Mutations in a nanobody designed against an AMMECR1 domain-containing protein

The target is an AMMECR1 domain-containing protein from an Atribacteria bacterium.

Target sequence: MKAKEESAYVRLARETVENYIKHGKIITPPLGLPEEMTNQKAGAFVSIKKFGNLRGCIGTFMPTQENIAQEIIKNAISAAVDDPRFSPVTVSELGDLIIFSSLF

Starting nanobody, numbered sequentially along the chain: QVQLQESGGGLVQAGGSLRLSCAASGRTDGIDYMAWFRQTPGKEREFVAAIRLSTGSTLYADSVKGRLTISRGNAKNTVSLQMNVLKPDDTAVYYCAALWISGDGLGNYWGQGTQVTVSS

Here is the predicted structure of the unmutated complex.
Amino acid sequence: MKAKEESAYVRLARETVENYIKHGKIITPPLGLPEEMTNQKAGAFVSIKKFGNLRGCIGTFMPTQENIAQEIIKNAISAAVDDPRFSPVTVSELGDLIIFSSLF
Amino acid sequence: QVQLQESGGGLVQAGGSLRLSCAASGRTDGIDYMAWFRQTPGKEREFVAAIRLSTGSTLYADSVKGRLTISRGNAKNTVSLQMNVLKPDDTAVYYCAALWISGDGLGNYWGQGTQVTVSS
């Protein structure tokens, strides 16, 4: 896990994937996020790697959600379960994932 | 790490055509998408088109669908934007972008831009 150097974007993406895969829950943006994440719009990509290999990567080139946090939440779920190149992420895989995020 | 160079911009009359090209160099093995954005002075950069290099799958902004076509070029890690039936509203600086994915990261790279001017 890349926890020591994680941005707020990556932490949100990881929390999103874990909650969705473990519990079927789509989280709402947690309190305490940097203001830009709830006050600005952007496209966002979320990439998931497992043992150095791509496991999923989905994103948007323009805003489609109310703010950056919601964009990341949506795309993190899609990278985990809706990338047609891969089967959905399973609970047993969660500890092996490295997650990245980037804004457009 | 990755450098992008646009070419093919210029002045064209309304109704005309231009073909833009973008070549990626450097650590290009990690590029997943290449894309075009455009920007007019005083406005935010807007998405135009993208293509996933591995599959050729394309995405377009609604405002350009049917007139502008992104495709993979002849050379590896090269894309082009065929621009037909150009309108004065298409006047902008056109930027090439690349979404780069590696084992340790995810990043965006941008070119310097090429000017397209459509005169009436």

Nothing was tested at the bench; all structures and effects on binding are model predictions.

1. According to the structural model, R52Y greatly decreases binding relative to the starting design. The binder's Arg52, in CDR2, hydrogen-bonds to the backbone of target Cys57, although it lies near the like charge of target Arg85. Tyr52 loses that bond and only grazes Arg85, and the salt bridge from binder Asp32 to Arg85 also disappears. These losses may outweigh any relief from repulsion.

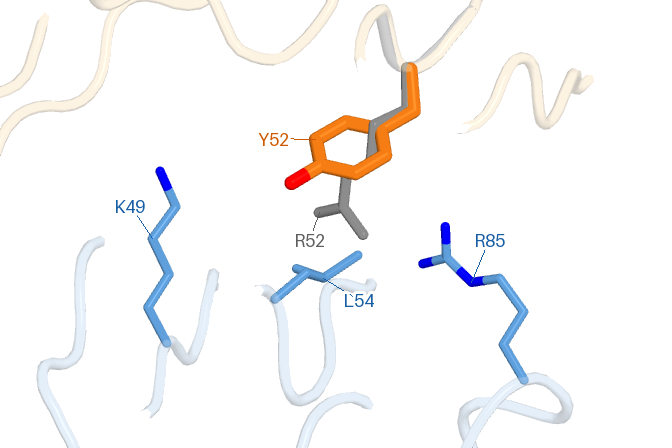
R52Y near target Lys49, Leu54 and Arg85, with the old binder laid onto the new pose, the old side chain gray, the new one orange and target residues blue. The close-ups each come from a single predicted structure, whose polar contacts are dashed; the text follows the consensus of the predictions, so the two can differ.

2. With G30S/N108E, the predicted association with the target deteriorates. Position 30, in CDR1, has no lasting contact as either residue. In CDR3, Asn108 hydrogen-bonds to target Ser102 and the backbone of target Leu103, and rests against target Phe104. Glu108 retains Ser102 and Phe104 but loses the backbone bond, possibly because a carboxylate cannot donate a hydrogen bond as an amide can. The binder's Asp32 bridge is again lost, and the mutations' effects cannot be separated.

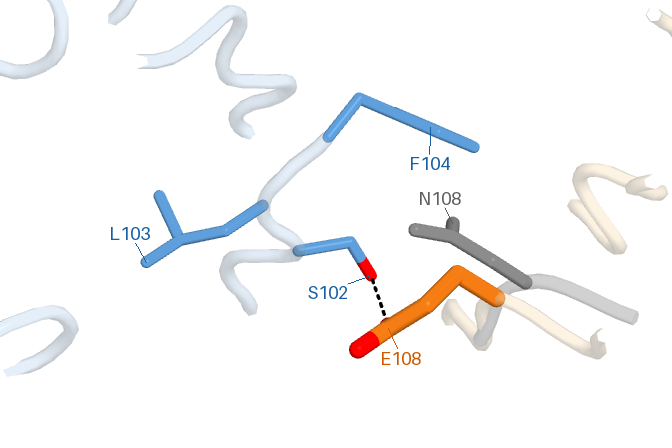
N108E with target Ser102, Leu103 and Phe104.

3. With G103A, the nanobody likely ranks alongside the running best as a binder. Glycine and alanine at this CDR3 position both just brush target Lys49 and Phe100, so the added methyl group appears tolerated but unproductive. The starting design remains the running best.

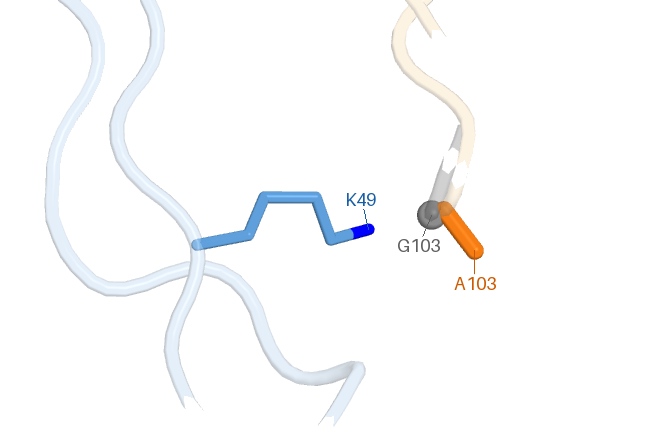
G103A with target Lys49.

4. The interaction made by the W100Q variant is predicted to gain strength over the running best. Neither tryptophan nor glutamine at this CDR3 position holds a contact with the target. Nearby, however, binder Ile101 now reaches target Leu54, and binder Leu106 reaches target Val46. Removing the bulky indole may let the loop settle more closely against the target. W100Q is carried forward.

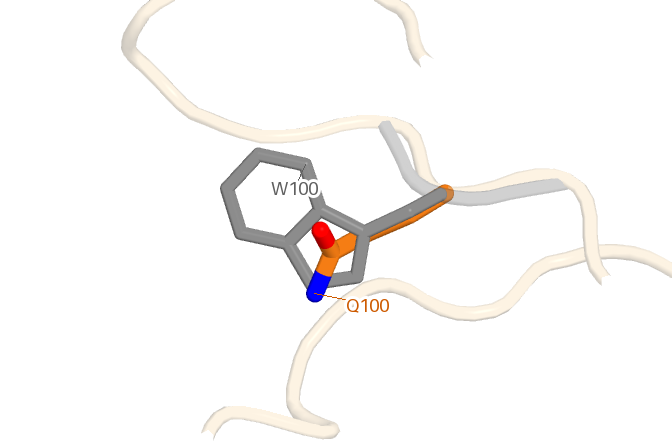
W100Q, with no target residue close enough to draw.

5. In the model, S102Q/N108V decreases binding. The binder's Ser102, in CDR3, hydrogen-bonds to target Lys49 through its backbone, and Gln102 does the same. Val108 still meets target Phe104 but gives up the hydrogen bonds to target Ser102 and Leu103. Binder Ala97 gains contact with Phe104, while binder Leu106 leaves target Val46. The lost polar bonds are a plausible cost, though either mutation could contribute.

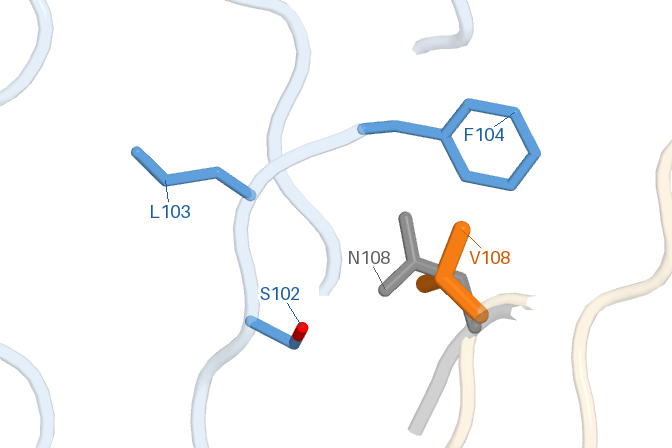
N108V with target Ser102, Leu103 and Phe104.

6. With R52D, the computed association deteriorates sharply. In the running best, the binder's Arg52 is still close to target Arg85, so reversing its charge might offer a salt bridge. The shorter Asp52 instead finds no steady partner. Binder Leu59 gains target Met62, and binder Leu106 loses target Val46. The contacts do not explain so large a drop, but both tyrosine and aspartate fare much worse here than arginine.

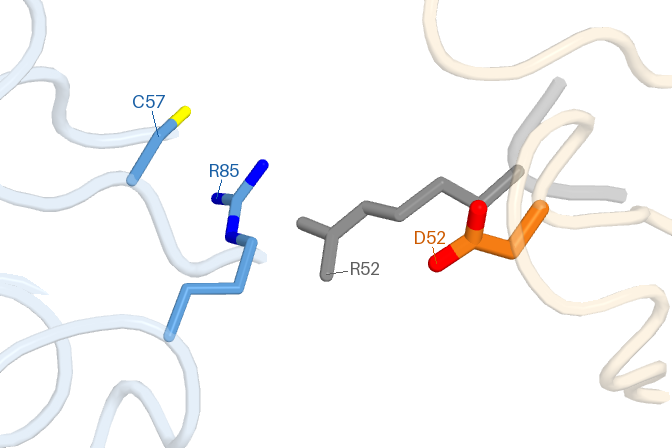
R52D with target Cys57 and Arg85.

7. With Y33R/G103D, the nanobody likely ranks far below the running best as a binder. Tyr33, in CDR1, lies against the target's aromatic Phe45 and Phe61. Arg33 keeps those contacts and hydrogen-bonds to the backbone of target Cys57, but brings positive charge close to target Arg85. In CDR3, Asp103 forms a salt bridge with target Lys49. The new polar bonds may fail to offset the repulsion and the missing aromatic ring.

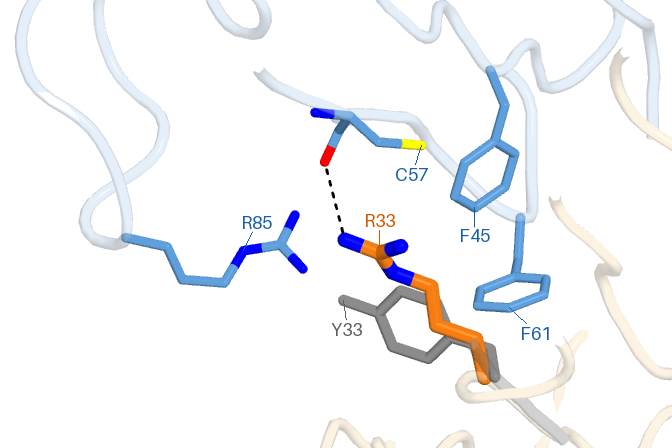
Y33R with target Phe45, Cys57, Phe61 and Arg85.

8. The interaction made by the S102N variant is expected to lose strength against the running best. The binder's backbone hydrogen bond to target Lys49 survives, and the larger side chain adds nothing. The contacts leave the decline unexplained; serine may simply suit the shape of CDR3 better.

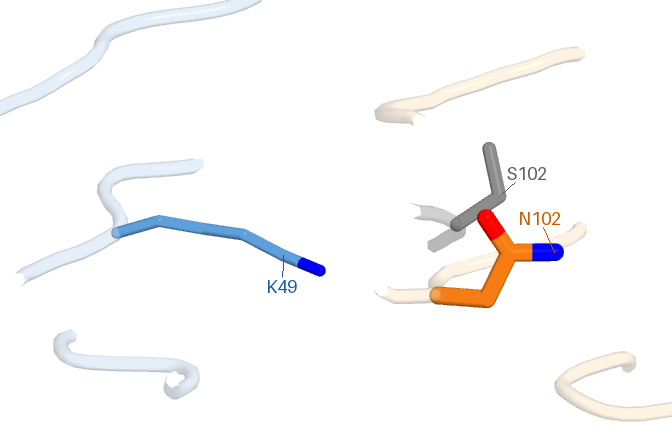
S102N with target Lys49.

9. According to the structural model, G103D alone decreases binding. Where the binder's glycine only skims target Lys49, Asp103 makes both a salt bridge and a backbone hydrogen bond with it. Binder Ile101, however, loses target Leu54. An exposed charge pair may be worth less than this hydrophobic contact. The decline is smaller than in variant 7, suggesting that Y33R adds a cost there.

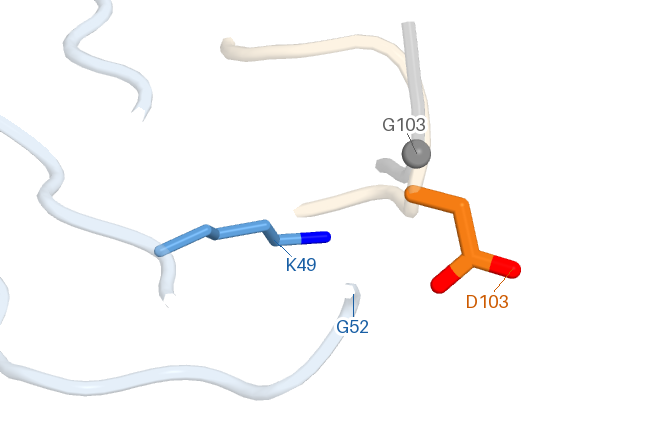
G103D with target Lys49 and Gly52.

10. With A35Q, the modelled association deteriorates greatly. The binder's Ala35, at the end of CDR1, sits against target Phe61. With glutamine, the model cannot place the binder reliably, so new contacts cannot be read. A longer, polar side chain probably does not fit in the space beside this ring.

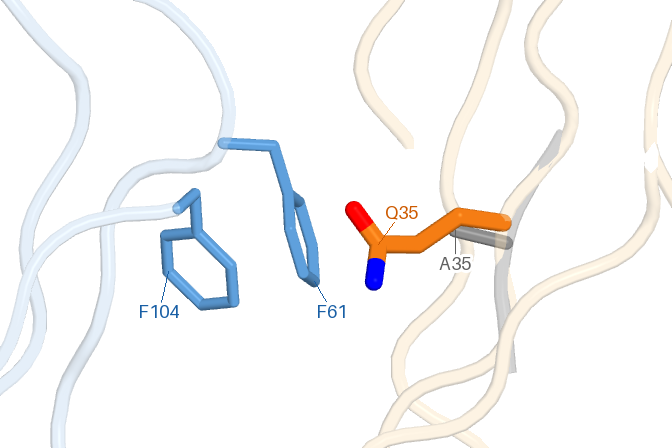
A35Q with target Phe61 and Phe104.

11. With Y33P/L106K, the nanobody likely ranks far below the running best as a binder. The binder's Tyr33 covers target Phe45 and Phe61, while Leu106, in CDR3, lies across the target's strands at Phe45, Val46, Ser47, Phe100, Ser101 and Ser102. The variant has no dependable binding pose. Proline removes an aromatic ring and constrains the backbone, and lysine puts charge into a closely packed site; either could be responsible.

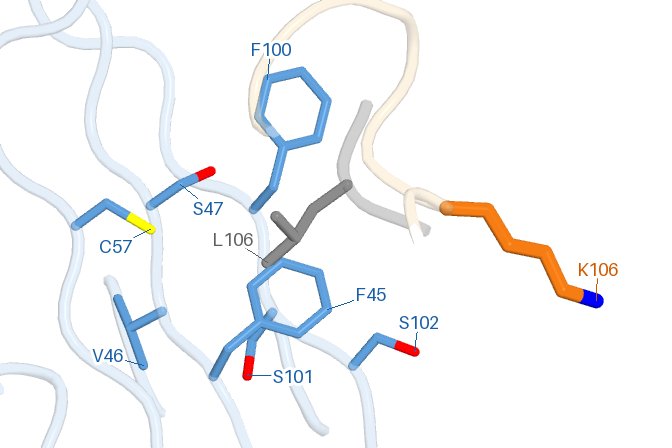
L106K with target Phe45, Val46, Ser47, Cys57, Phe100, Ser101 and Ser102.

12. The interaction made by the A50M variant is predicted to lose strength against the running best. Alanine and methionine at this CDR2 position both touch target Phe61, but the surroundings rearrange. Binder Tyr33 gains a hydrogen bond to the target's Cys57 backbone, binder Arg52 a salt bridge with target Asp83, and binder Ala97 a contact with target Phe104. Meanwhile, the binder's framework Phe37 loses Phe104, and its Leu106 loses target Val46. The extra bulk may shift the binder away from its better hydrophobic fit.

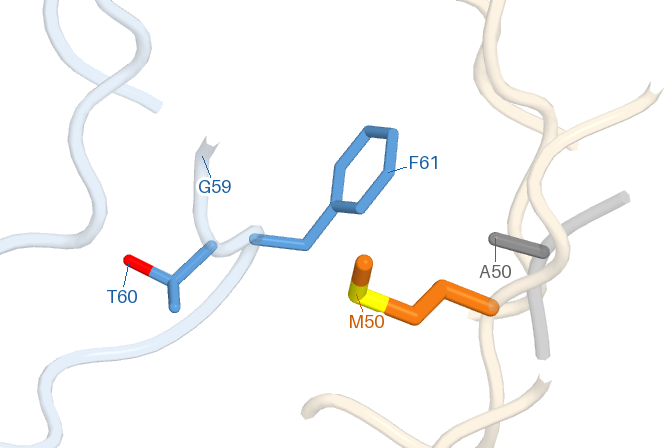
A50M with target Gly59, Thr60 and Phe61.

13. In the model, Y33R/N108H greatly decreases binding. The mutations replace the binder's CDR1 ring against target Phe45 and Phe61 and its CDR3 amide bonded to target Ser102 and Leu103. The resulting pose is too uncertain to interpret. Every variant lacking Tyr33 fares much worse, although each also carries another mutation.

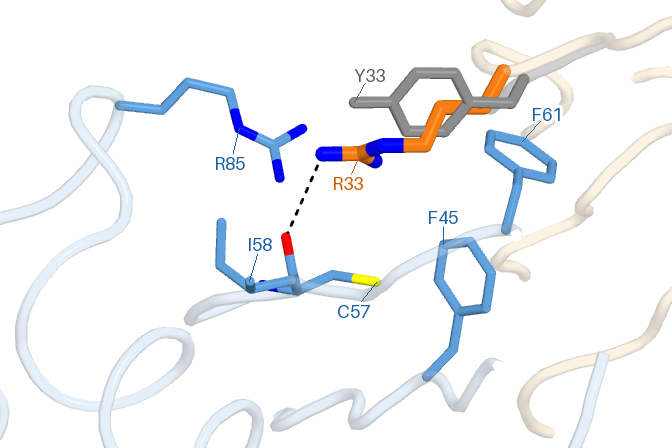
Y33R with target Phe45, Cys57, Ile58, Phe61 and Arg85.

14. With T55D, the predicted association improves. This CDR2 position has no persistent target contact before or after, so contacts do not account for the gain. The negative charge might offset the nearby binder Arg52 or favor the loop's conformation. T55D joins W100Q in the running best.

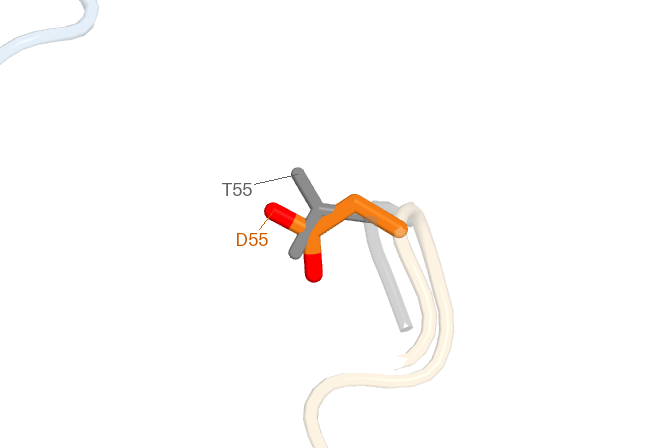
T55D, with no target residue close enough to draw.

15. With I101F/N108Q, the nanobody likely ranks below the running best as a binder. In CDR3, Ile101 touches target Leu54 and Cys57, whereas Phe101 keeps only Leu54. Gln108 preserves the contacts of Asn108, but binder Leu106 loses target Val46 and Phe100. The larger side chains may lift the loop off the target, though neither is tested alone.

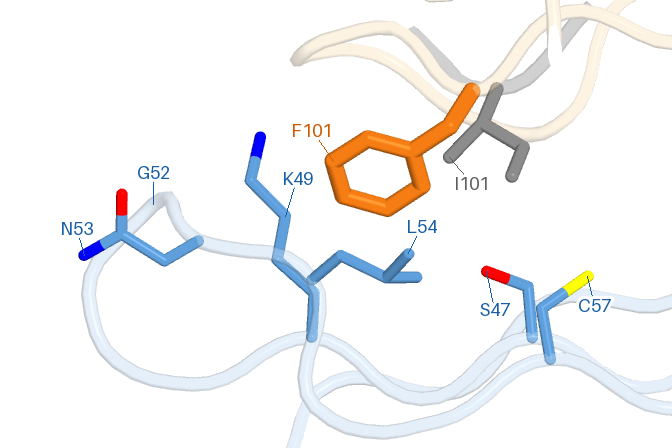
I101F with target Ser47, Lys49, Gly52, Asn53, Leu54 and Cys57.

16. The interaction made by the G103D/G107D variant is predicted to gain strength over the running best. In CDR3, Asp103 again forms a salt bridge with target Lys49, and this time binder Ile101 keeps target Leu54. Asp107, like the glycine before it, only grazes target Ser102. This variant differs from variant 9 by both G107D and T55D, so either may help the loop accommodate the bridge, and no single mutation can take the credit. Both new aspartates are carried forward.

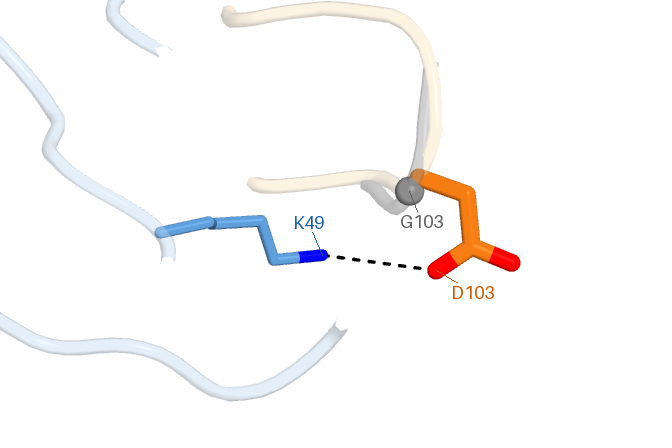
G103D with target Lys49.

17. According to the structural model, D32S/D104N leaves binding essentially unaffected. The binder's Asp32, in CDR1, by now only brushes target Cys57 and Arg85, and Ser32 has no regular contact. In CDR3, Asp104 and Asn104 both lie at the fringe of target Phe100. These charges appear dispensable in this setting, and the running best is unchanged.

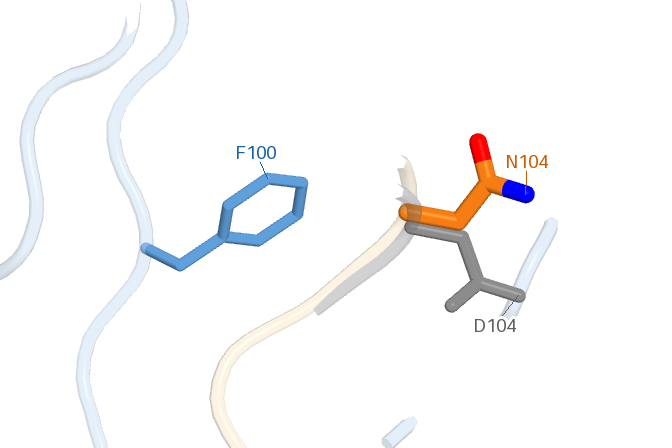
D104N with target Phe100.

The best design overall is variant 16, carrying T55D/W100Q/G103D/G107D. It is predicted to bind far better than the starting design, with a confidently modelled interface.

Final sequence: QVQLQESGGGLVQAGGSLRLSCAASGRTDGIDYMAWFRQTPGKEREFVAAIRLSDGSTLYADSVKGRLTISRGNAKNTVSLQMNVLKPDDTAVYYCAALQISDDGLDNYWGQGTQVTVSS

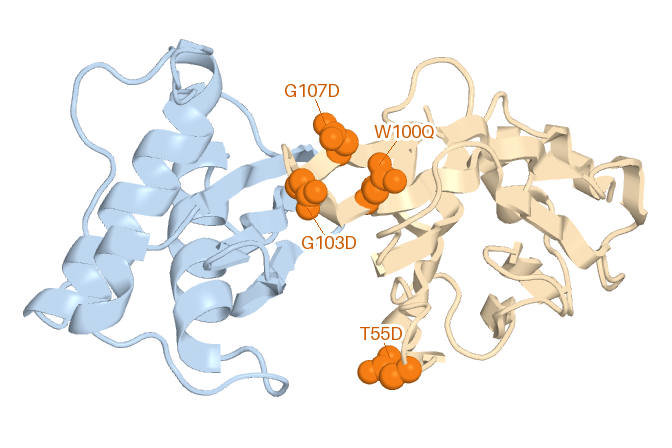
The final complex, with the target pale blue, the binder pale orange and the side chains that differ from the start as orange spheres.

The predictions favor a close hydrophobic fit around the target's Phe45, Phe61 and Phe104. The binder's Tyr33, Ala35, Phe37, Phe47, Ala50 and Leu59 surround Phe61, with an aromatic ring apparently preferred at 33 and small side chains at 35 and 50. Its Leu99 spans Phe45 and Phe104, and its framework Phe37 and Trp110 also cover Phe104. In CDR3, the model favors aliphatic Ile101 against target Leu54 and Cys57, and Leu106 across the target's strands.

The favored polar residues on the binder are Arg52, despite its proximity to target Arg85; Ser102, whose backbone bonds to target Lys49; and Asn108, which bonds to the backbone of target Leu103. Asp103 pairs with Lys49, but appears in an improved design only alongside Asp55 and Asp107. Positions without direct contacts also matter, as glutamine at 100 and aspartate at 55 show. The predictions argue against crowding target Phe61, placing charge in the hydrophobic contacts, or gaining polar bonds at the expense of packing.